Mutating a nanobody against a cupredoxin domain

The starting design was a 120-residue nanobody (VHH), modelled with all three CDR loops against a cupredoxin domain-containing protein from Alphaproteobacteria.

Target sequence: MAFGVCAAWAADTVTVSQSRRVFDPPQIDIVRGTTVRFVNDDGRLLHQVYTSSPTFSFDSGEQKPGATVEARFDKPGTFTVLCGIHPKMRLSVTVR

Starting design: QVQLQESGGGLVQPGGSLRLSCTASESISRAYYIGWYRQISGKERELVARIYRKTGFTDYSDSVKGRFTITRDNTKNTVYLQMNSLKRGDTAVYYCNALIVEDDIPNDIWGQGTQVTVSS

Folding the sequences together gives this model.
């Protein structure tokens, strides 16, 4: 059993689905450097993912059905991710 | 139904500037986004610039970044395209476009177009 290199590092990717006008899951806890993959799984609906904060902002613009948008979260904190079309859609992202 | 009217097109020398205006018959705050497409002769209509209602995010084609600026005046129901450092390749018919999303049904609204010609 070789225990030579334990470089247990990973650039994690976490997937969040947009379906039925909700983010699923509606909250995630991630480490700095994690990429979040947003998938519009909502059939025929347009979506848009964005966050705006003093330390990190991101806006996908129009997100067509089936489209995937990725965002890397490099700053610690809690970020609210919203949809620019559906005002009740909210995802909480906690970055350690 | 929302109607869009473009103005400001014309003839300009390379390196020159021009400002297009698009006035809506109703409040432009109803549009999910509003902006500009252009059709270069013999080519498909292509995005130039658009601005999103809720976030104010602006989306530019790579060919115009740094030279064109889209702005919005809600009190005048008008969107402007400031075009600087114009090139011969910017010659096209410029169309105002708005996307209105009601009950999750998108509806594209188009103006009639305004000709921009860059020629010396």
């Amino acid at each position: 059993m070789a225990f030579g290199v334990c470089a247990a590092w990973a650039a994690d990717t976490v997937t969040v689905s947009q379906s039925r006008r909700v983010f699923d899951p509606p909250q995630i806890d991630i480490v700095r450097g994690t990429t979040v993959r947003f998938v519009n799984d909502d059939g025929r609906l347009l979506h848009q993912v964005y966050t705006s904060s003093p330390t990190f902002s991101f806006d996908s613009g129009e997100q067509k059905p089936g489209a995937t948008v990725e965002a890397r979260f490099d700053k610690p904190g809690t970020f609210t991710v919203l949809c620019g079309i559906h005002p009740k859609m909210r995802l909480s992202v906690t970055v350690r | 139904q929302v109607q869009l009217q473009e103005s400001g097109g014309g003839l300009v020398q390379p390196g020159g500037s021009l400002r297009l205006s698009c006035t809506a018959s109703e409040s432009i705050s109803r549009a999910y986004y509003i902006g500009w497409y252009r059709q270069i002769s013999g080519k498909e209509r292509e995005l130039v610039a658009r601005i999103y209602r809720k976030t104010g995010f602006t989306d530019y084609s790579d060919s115009v970044k740094g030279r064109f600026t889209i702005t919005r005046d809600n009190t005048k129901n008008t969107v402007y395209l400031q075009m600087n450092s114009l090139k011969r390749g910017d010659t096209a018919v410029y169309y105002c476009n708005a996307l209105i999303v009601e009950d999750d049904i998108p509806n594209d609204i188009w103006g009639q177009g305004t000709q921009v010609t860059v020629s010396s």

Residues are numbered sequentially along each chain, not by an antibody scheme. Every structure and binding outcome described here was predicted by computation, and none was measured.

In CDR1, the binder's Y32 lay against target Q48 and I85, and its Y33 against target E62. CDR2 placed Y52, K54, T55 and F57 across the target's Y50, D59, G61, E62 and G84. From CDR3, D104 formed a salt bridge with target R21, and P106 rested on target L46. This design was the first reference, meaning the best so far, from which each new design was made and against which it was judged. All mutations were in the binder.

1. L99E put an acid in place of a CDR3 leucine that only grazed target L46 and E62. The design came out far behind in the prediction, with no dependable placement on the target. A carboxylate close to target E62 may have been repelled by it.

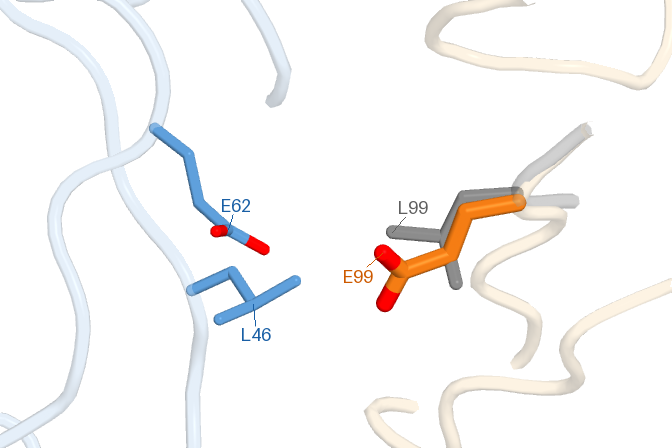
L99E laid onto the reference pose near target L46 and E62, with the old side chain gray, the new one orange and target residues blue. In every panel, a dashed line is a polar contact in that particular model; only those that persist from model to model count as bonds in the text.

2. K54Y replaced the CDR2 lysine that leaned on target G84. The mutation was predicted to be severely damaging, and the binding mode became uncertain. Contact with a glycine is essentially contact with backbone, where a rigid ring may fit less easily than an aliphatic chain.

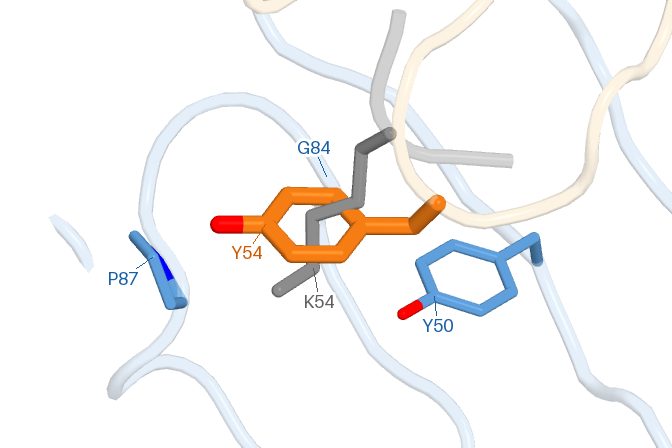
K54Y with target Y50, G84 and P87.

3. R50I, Y52D and L99F were made together. Binder R50 had brushed target E62, and L99 had brushed target L46 and E62. Y52 had covered target G61 and E62 and hydrogen-bonded to the latter's backbone. The prediction put this design far behind the reference and gave no reliable pose. Trading a ring for an acid beside target E62 was a plausible cause, although the three effects could not be separated.

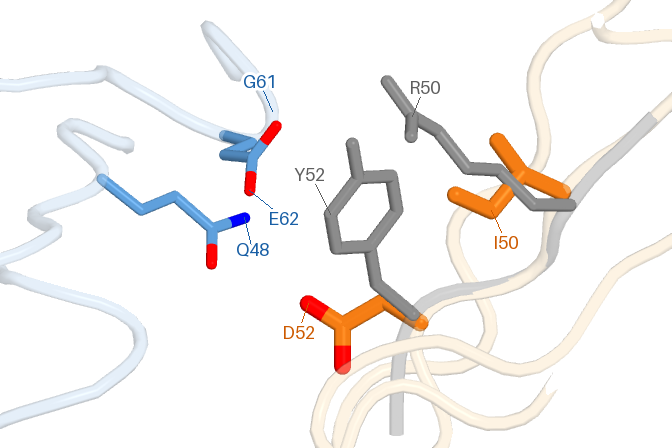
Y52D and R50I laid onto the reference pose, with target Q48, G61 and E62.

4. Y33F and Y52L changed two tyrosines that both touched target E62, with Y52 also lying over target G61. The pair was predicted to be highly damaging. No clear complex emerged, perhaps because leucine could not reproduce the flat face of residue 52, though the hydroxyl lost at 33 may also have mattered.

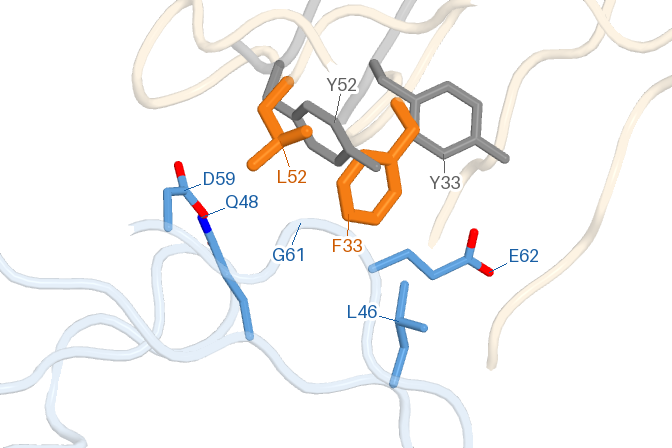
Y52L and Y33F with target L46, Q48, D59, G61 and E62.

5. Y33A, F57I and V101F altered one residue in each CDR. Y33 had rested on target E62 and F57 on target D59 and G61, while V101 just reached target L46. This design fell far behind in the prediction, and its position on the target was unresolved. Either the loss of two interface rings or the added bulk at 101 could have been responsible.

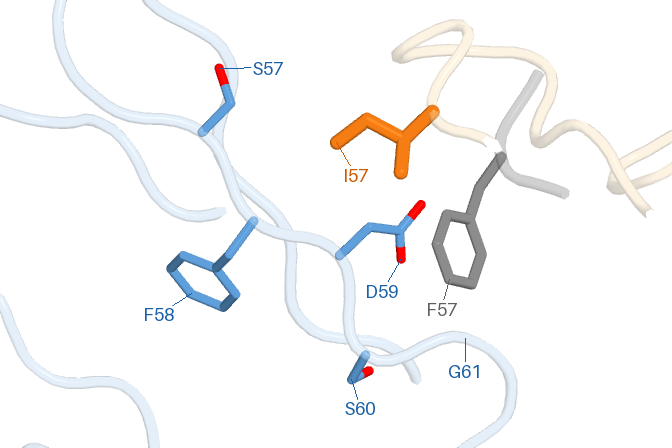
F57I with the target stretch from S57 to G61.

6. F57P alone removed the CDR2 ring that lay on target D59 and G61. It was predicted to be very damaging and left no trustworthy pose. Proline offers much less packing surface and restricts the backbone, so it may have both lost the contact and distorted the loop.

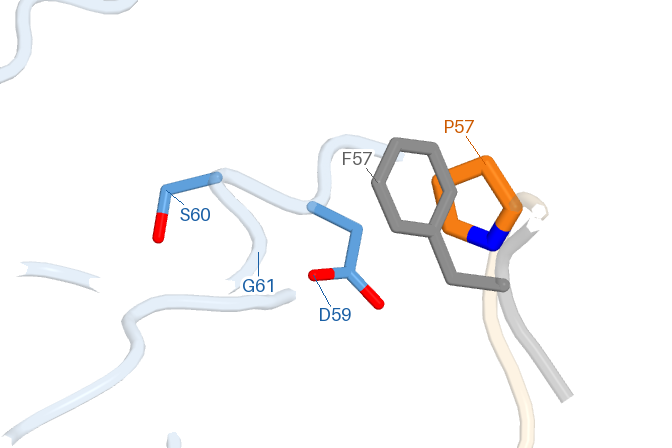
F57P laid onto the reference pose, with target D59, S60 and G61.

7. K54H, V101F and D104W introduced three aromatic side chains. K54 had touched target G84, and V101 had skimmed target L46. D104 had paired with target R21, hydrogen-bonded to target H86 and lain against target L45. The design came out far behind, with no convincing predicted complex. Tryptophan cannot form the salt bridge, which offered one explanation, but crowding at 54 or 101 was also possible.

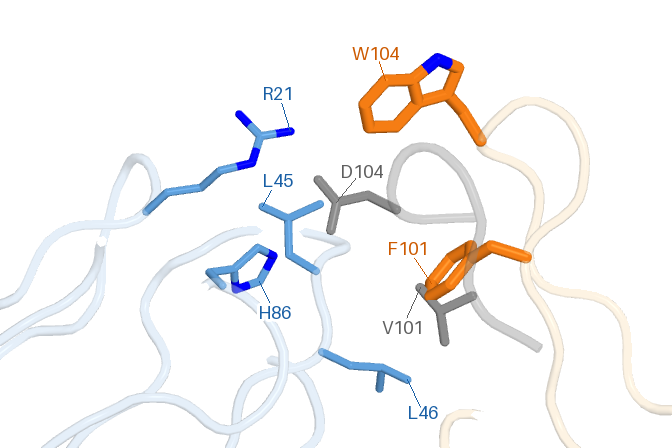
D104W and V101F laid onto the reference pose, with target R21, L45, L46 and H86.

8. Y32A, F57H and L99V were combined. Y32 had contacted target Q48 and I85, with a hydrogen bond to the former. F57 had covered target D59 and G61, and L99 had lightly touched target L46 and E62. Heavy damage was predicted, and the nanobody could not be placed with confidence. Lost hydrophobic surface at 32 and 57 was a likely contributor, though neither change was isolated.

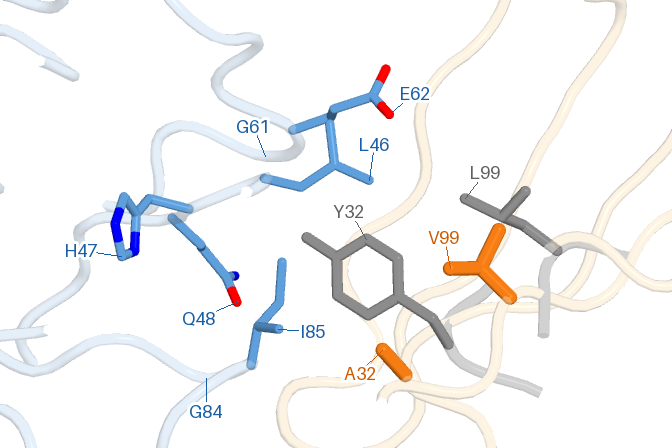
Y32A and L99V with target residues including L46, Q48, E62 and I85.

9. V101I and N107T both fell in CDR3, where V101 made marginal contact with target L46 and N107 had no lasting contact. The design came out ahead in the prediction and became the reference, carrying both mutations forward. I101 now packed against target I85, while T107 still had no steady partner on the target. The extra carbon at 101 probably improved the hydrophobic fit, but an effect of T107 on loop shape could not be excluded.

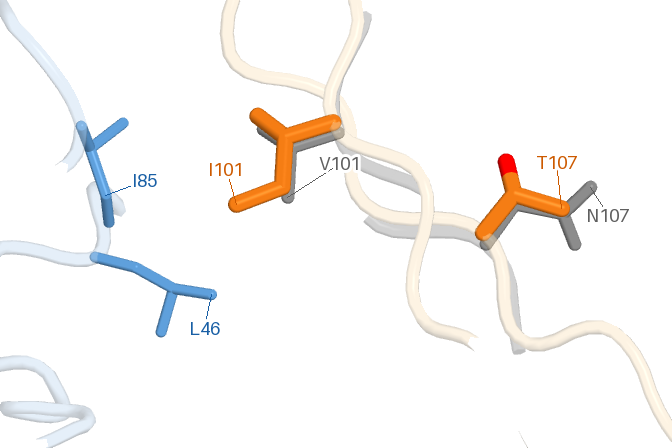
V101I and N107T with target L46 and I85.

10. F57K and D104Q removed the ring over target D59 and G61 and the charge that paired with target R21. Together they were predicted to be strongly damaging, and no pose was well supported. Any attraction between the new lysine and target D59 apparently did not make up for the lost ring, the lost salt bridge or both.

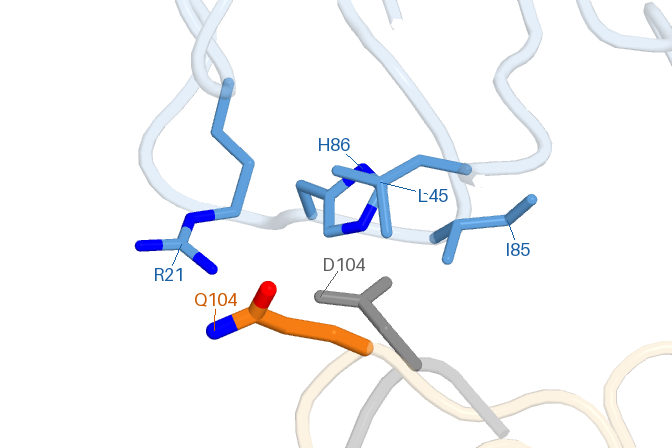
D104Q with target R21, L45, I85 and H86.

11. Y32F took the hydroxyl from the CDR1 tyrosine that hydrogen-bonded to target Q48 and lay against it and target I85. The mutation was predicted to be advantageous and was kept in the new reference. F32 lost the hydrogen bond but retained both packing partners and also reached target E62. The ring seemed to be the useful part, and it may have seated better without a polar group to accommodate.

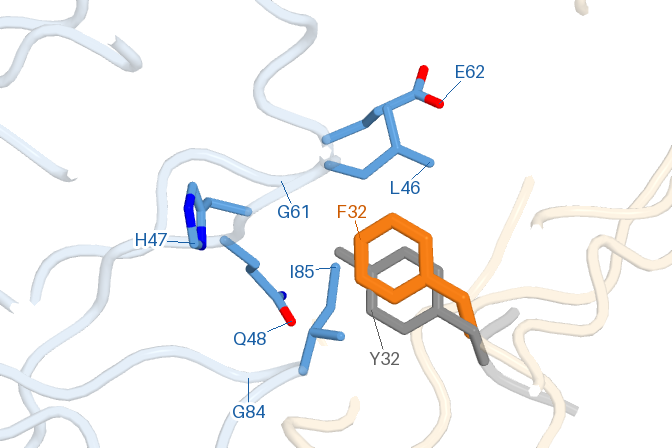
Y32F with target residues including Q48, E62 and I85.

12. Y52F made the same substitution in CDR2, where the tyrosine now touched target Q48, G61 and E62 and hydrogen-bonded to the E62 backbone. The prediction placed this design far behind, without a settled pose. The hydrogen bond may have helped to position CDR2, at least with the neighbouring residues this reference had.

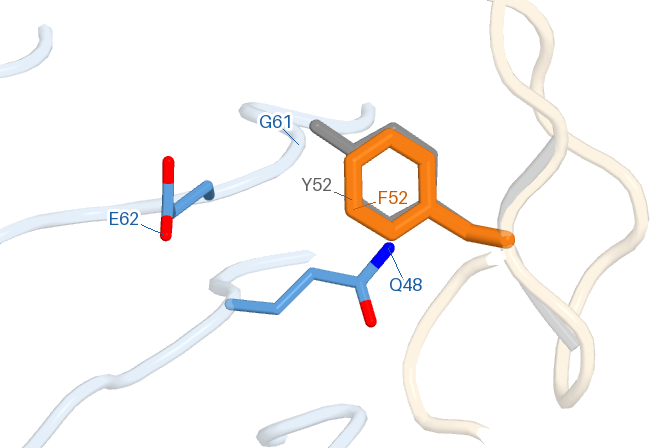
Y52F laid onto the reference pose, with target Q48, G61 and E62.

13. Y52A cut the same tyrosine back to a methyl group, removing the side chain that met target Q48, G61 and E62. It was predicted to be severely damaging. No reliable contacts could be read, but alanine was presumably too small to cover this patch.

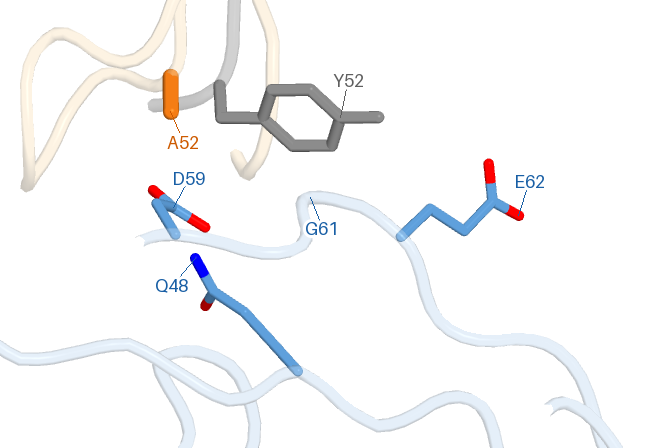
Y52A with target Q48, D59, G61 and E62.

14. F57Y added a hydroxyl to the ring resting on target D59 and G61. The design came out behind in the prediction, and the reference stood. Y57 touched the same target residues, so the contacts did not explain the loss.

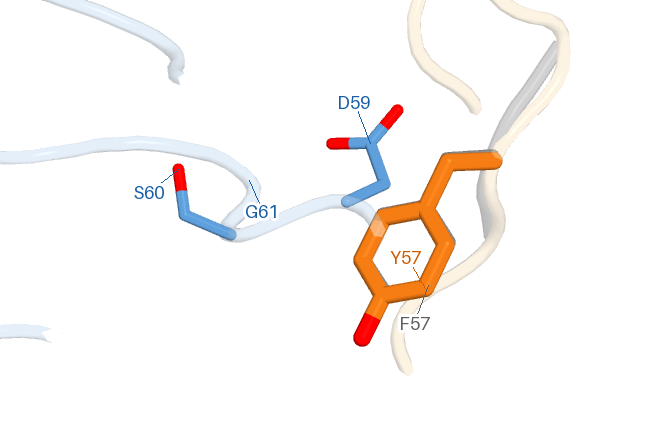
F57Y with target D59, S60 and G61.

15. I28L, Y52F and K54V were made together. I28 in CDR1 had no persistent target contact, Y52 had its packing and its hydrogen bond to the backbone of target E62, and K54 lay on target G84. The combination was predicted to be advantageous, and all three mutations entered the reference. F52 still covered target Q48, G61 and E62 without the hydrogen bond, V54 sat on target G84, and L28 made no steady contact. Binder F32 also gained target L46. Since Y52F alone had fallen far behind, its effect evidently depended on one or both companions. The compact valine may have let CDR2 settle differently, but this was not tested separately.

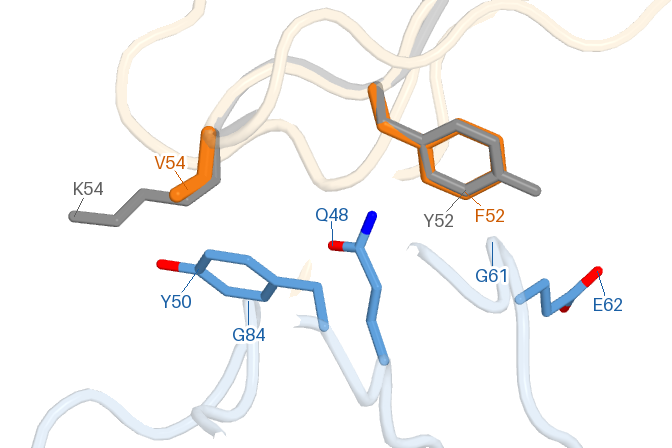
Y52F and K54V with target Q48, Y50, G61, E62 and G84.

16. F32M and V54H replaced the ring that spanned target L46, Q48, E62 and I85 and the valine on target G84. In the prediction this design dropped far behind and had no well-defined pose. Flexible methionine may have been a poor substitute for the ring, and histidine may have crowded the backbone at target G84, as suspected for tyrosine in design 2.

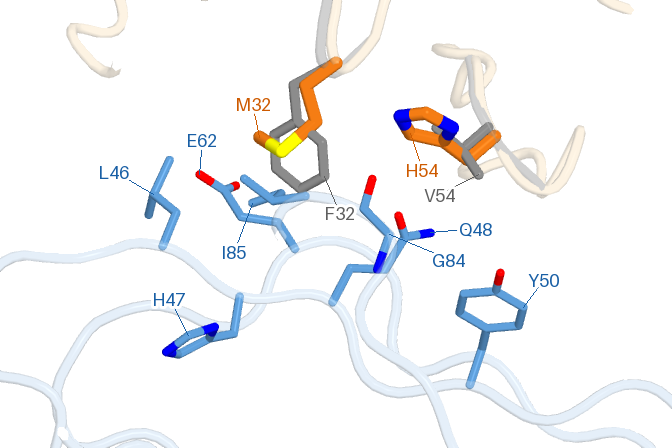
F32M and V54H laid onto the reference pose, with target residues including L46, Q48, E62, G84 and I85.

Design 15 was the best overall. It carried I28L, Y32F, Y52F, K54V, V101I and N107T, came out far ahead of the start in the prediction, and had a confidently modelled interface.

Final design: QVQLQESGGGLVQPGGSLRLSCTASESLSRAFYIGWYRQISGKERELVARIFRVTGFTDYSDSVKGRFTITRDNTKNTVYLQMNSLKRGDTAVYYCNALIIEDDIPTDIWGQGTQVTVSS

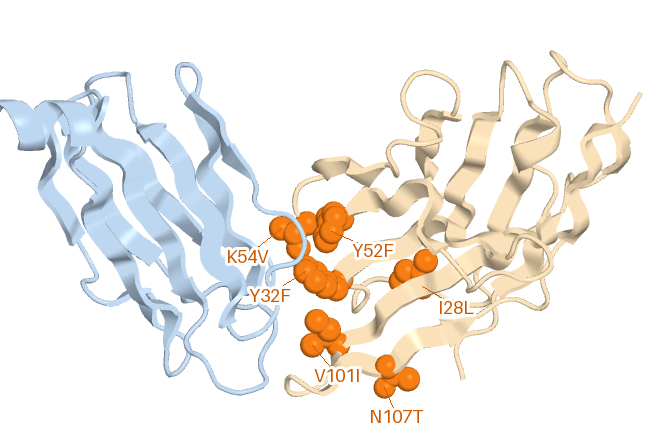
The whole final complex, with the target pale blue, the binder pale orange and side chains that differ from the start as orange spheres.

Against this target, the predictions favor three flat hydrophobic rings on the binder: F32 on target L46, Q48, E62 and I85, F52 on target Q48, G61 and E62, and F57 on target D59 and G61. Beside them they favor aliphatic side chains, with V54 on target G84 and I101 on target I85, although both arrived with other mutations. Polar contacts completed the modelled interface. Binder R50 formed a salt bridge with target E62, T55 hydrogen-bonded to target Q48 and D59, and D104 engaged target R21 and H86. None of these three binder residues was tested alone.

The predictions argue against an acid at binder position 99, tyrosine at 54, alanine at 52, and proline or tyrosine at 57. Every design that removed the ring at 32 or 52, put a ring at 54 or 101, or gave up D104 also fell far behind, though most carried several mutations. Phenylalanine at 52 was favored only alongside L28 and V54, so those three are best kept together.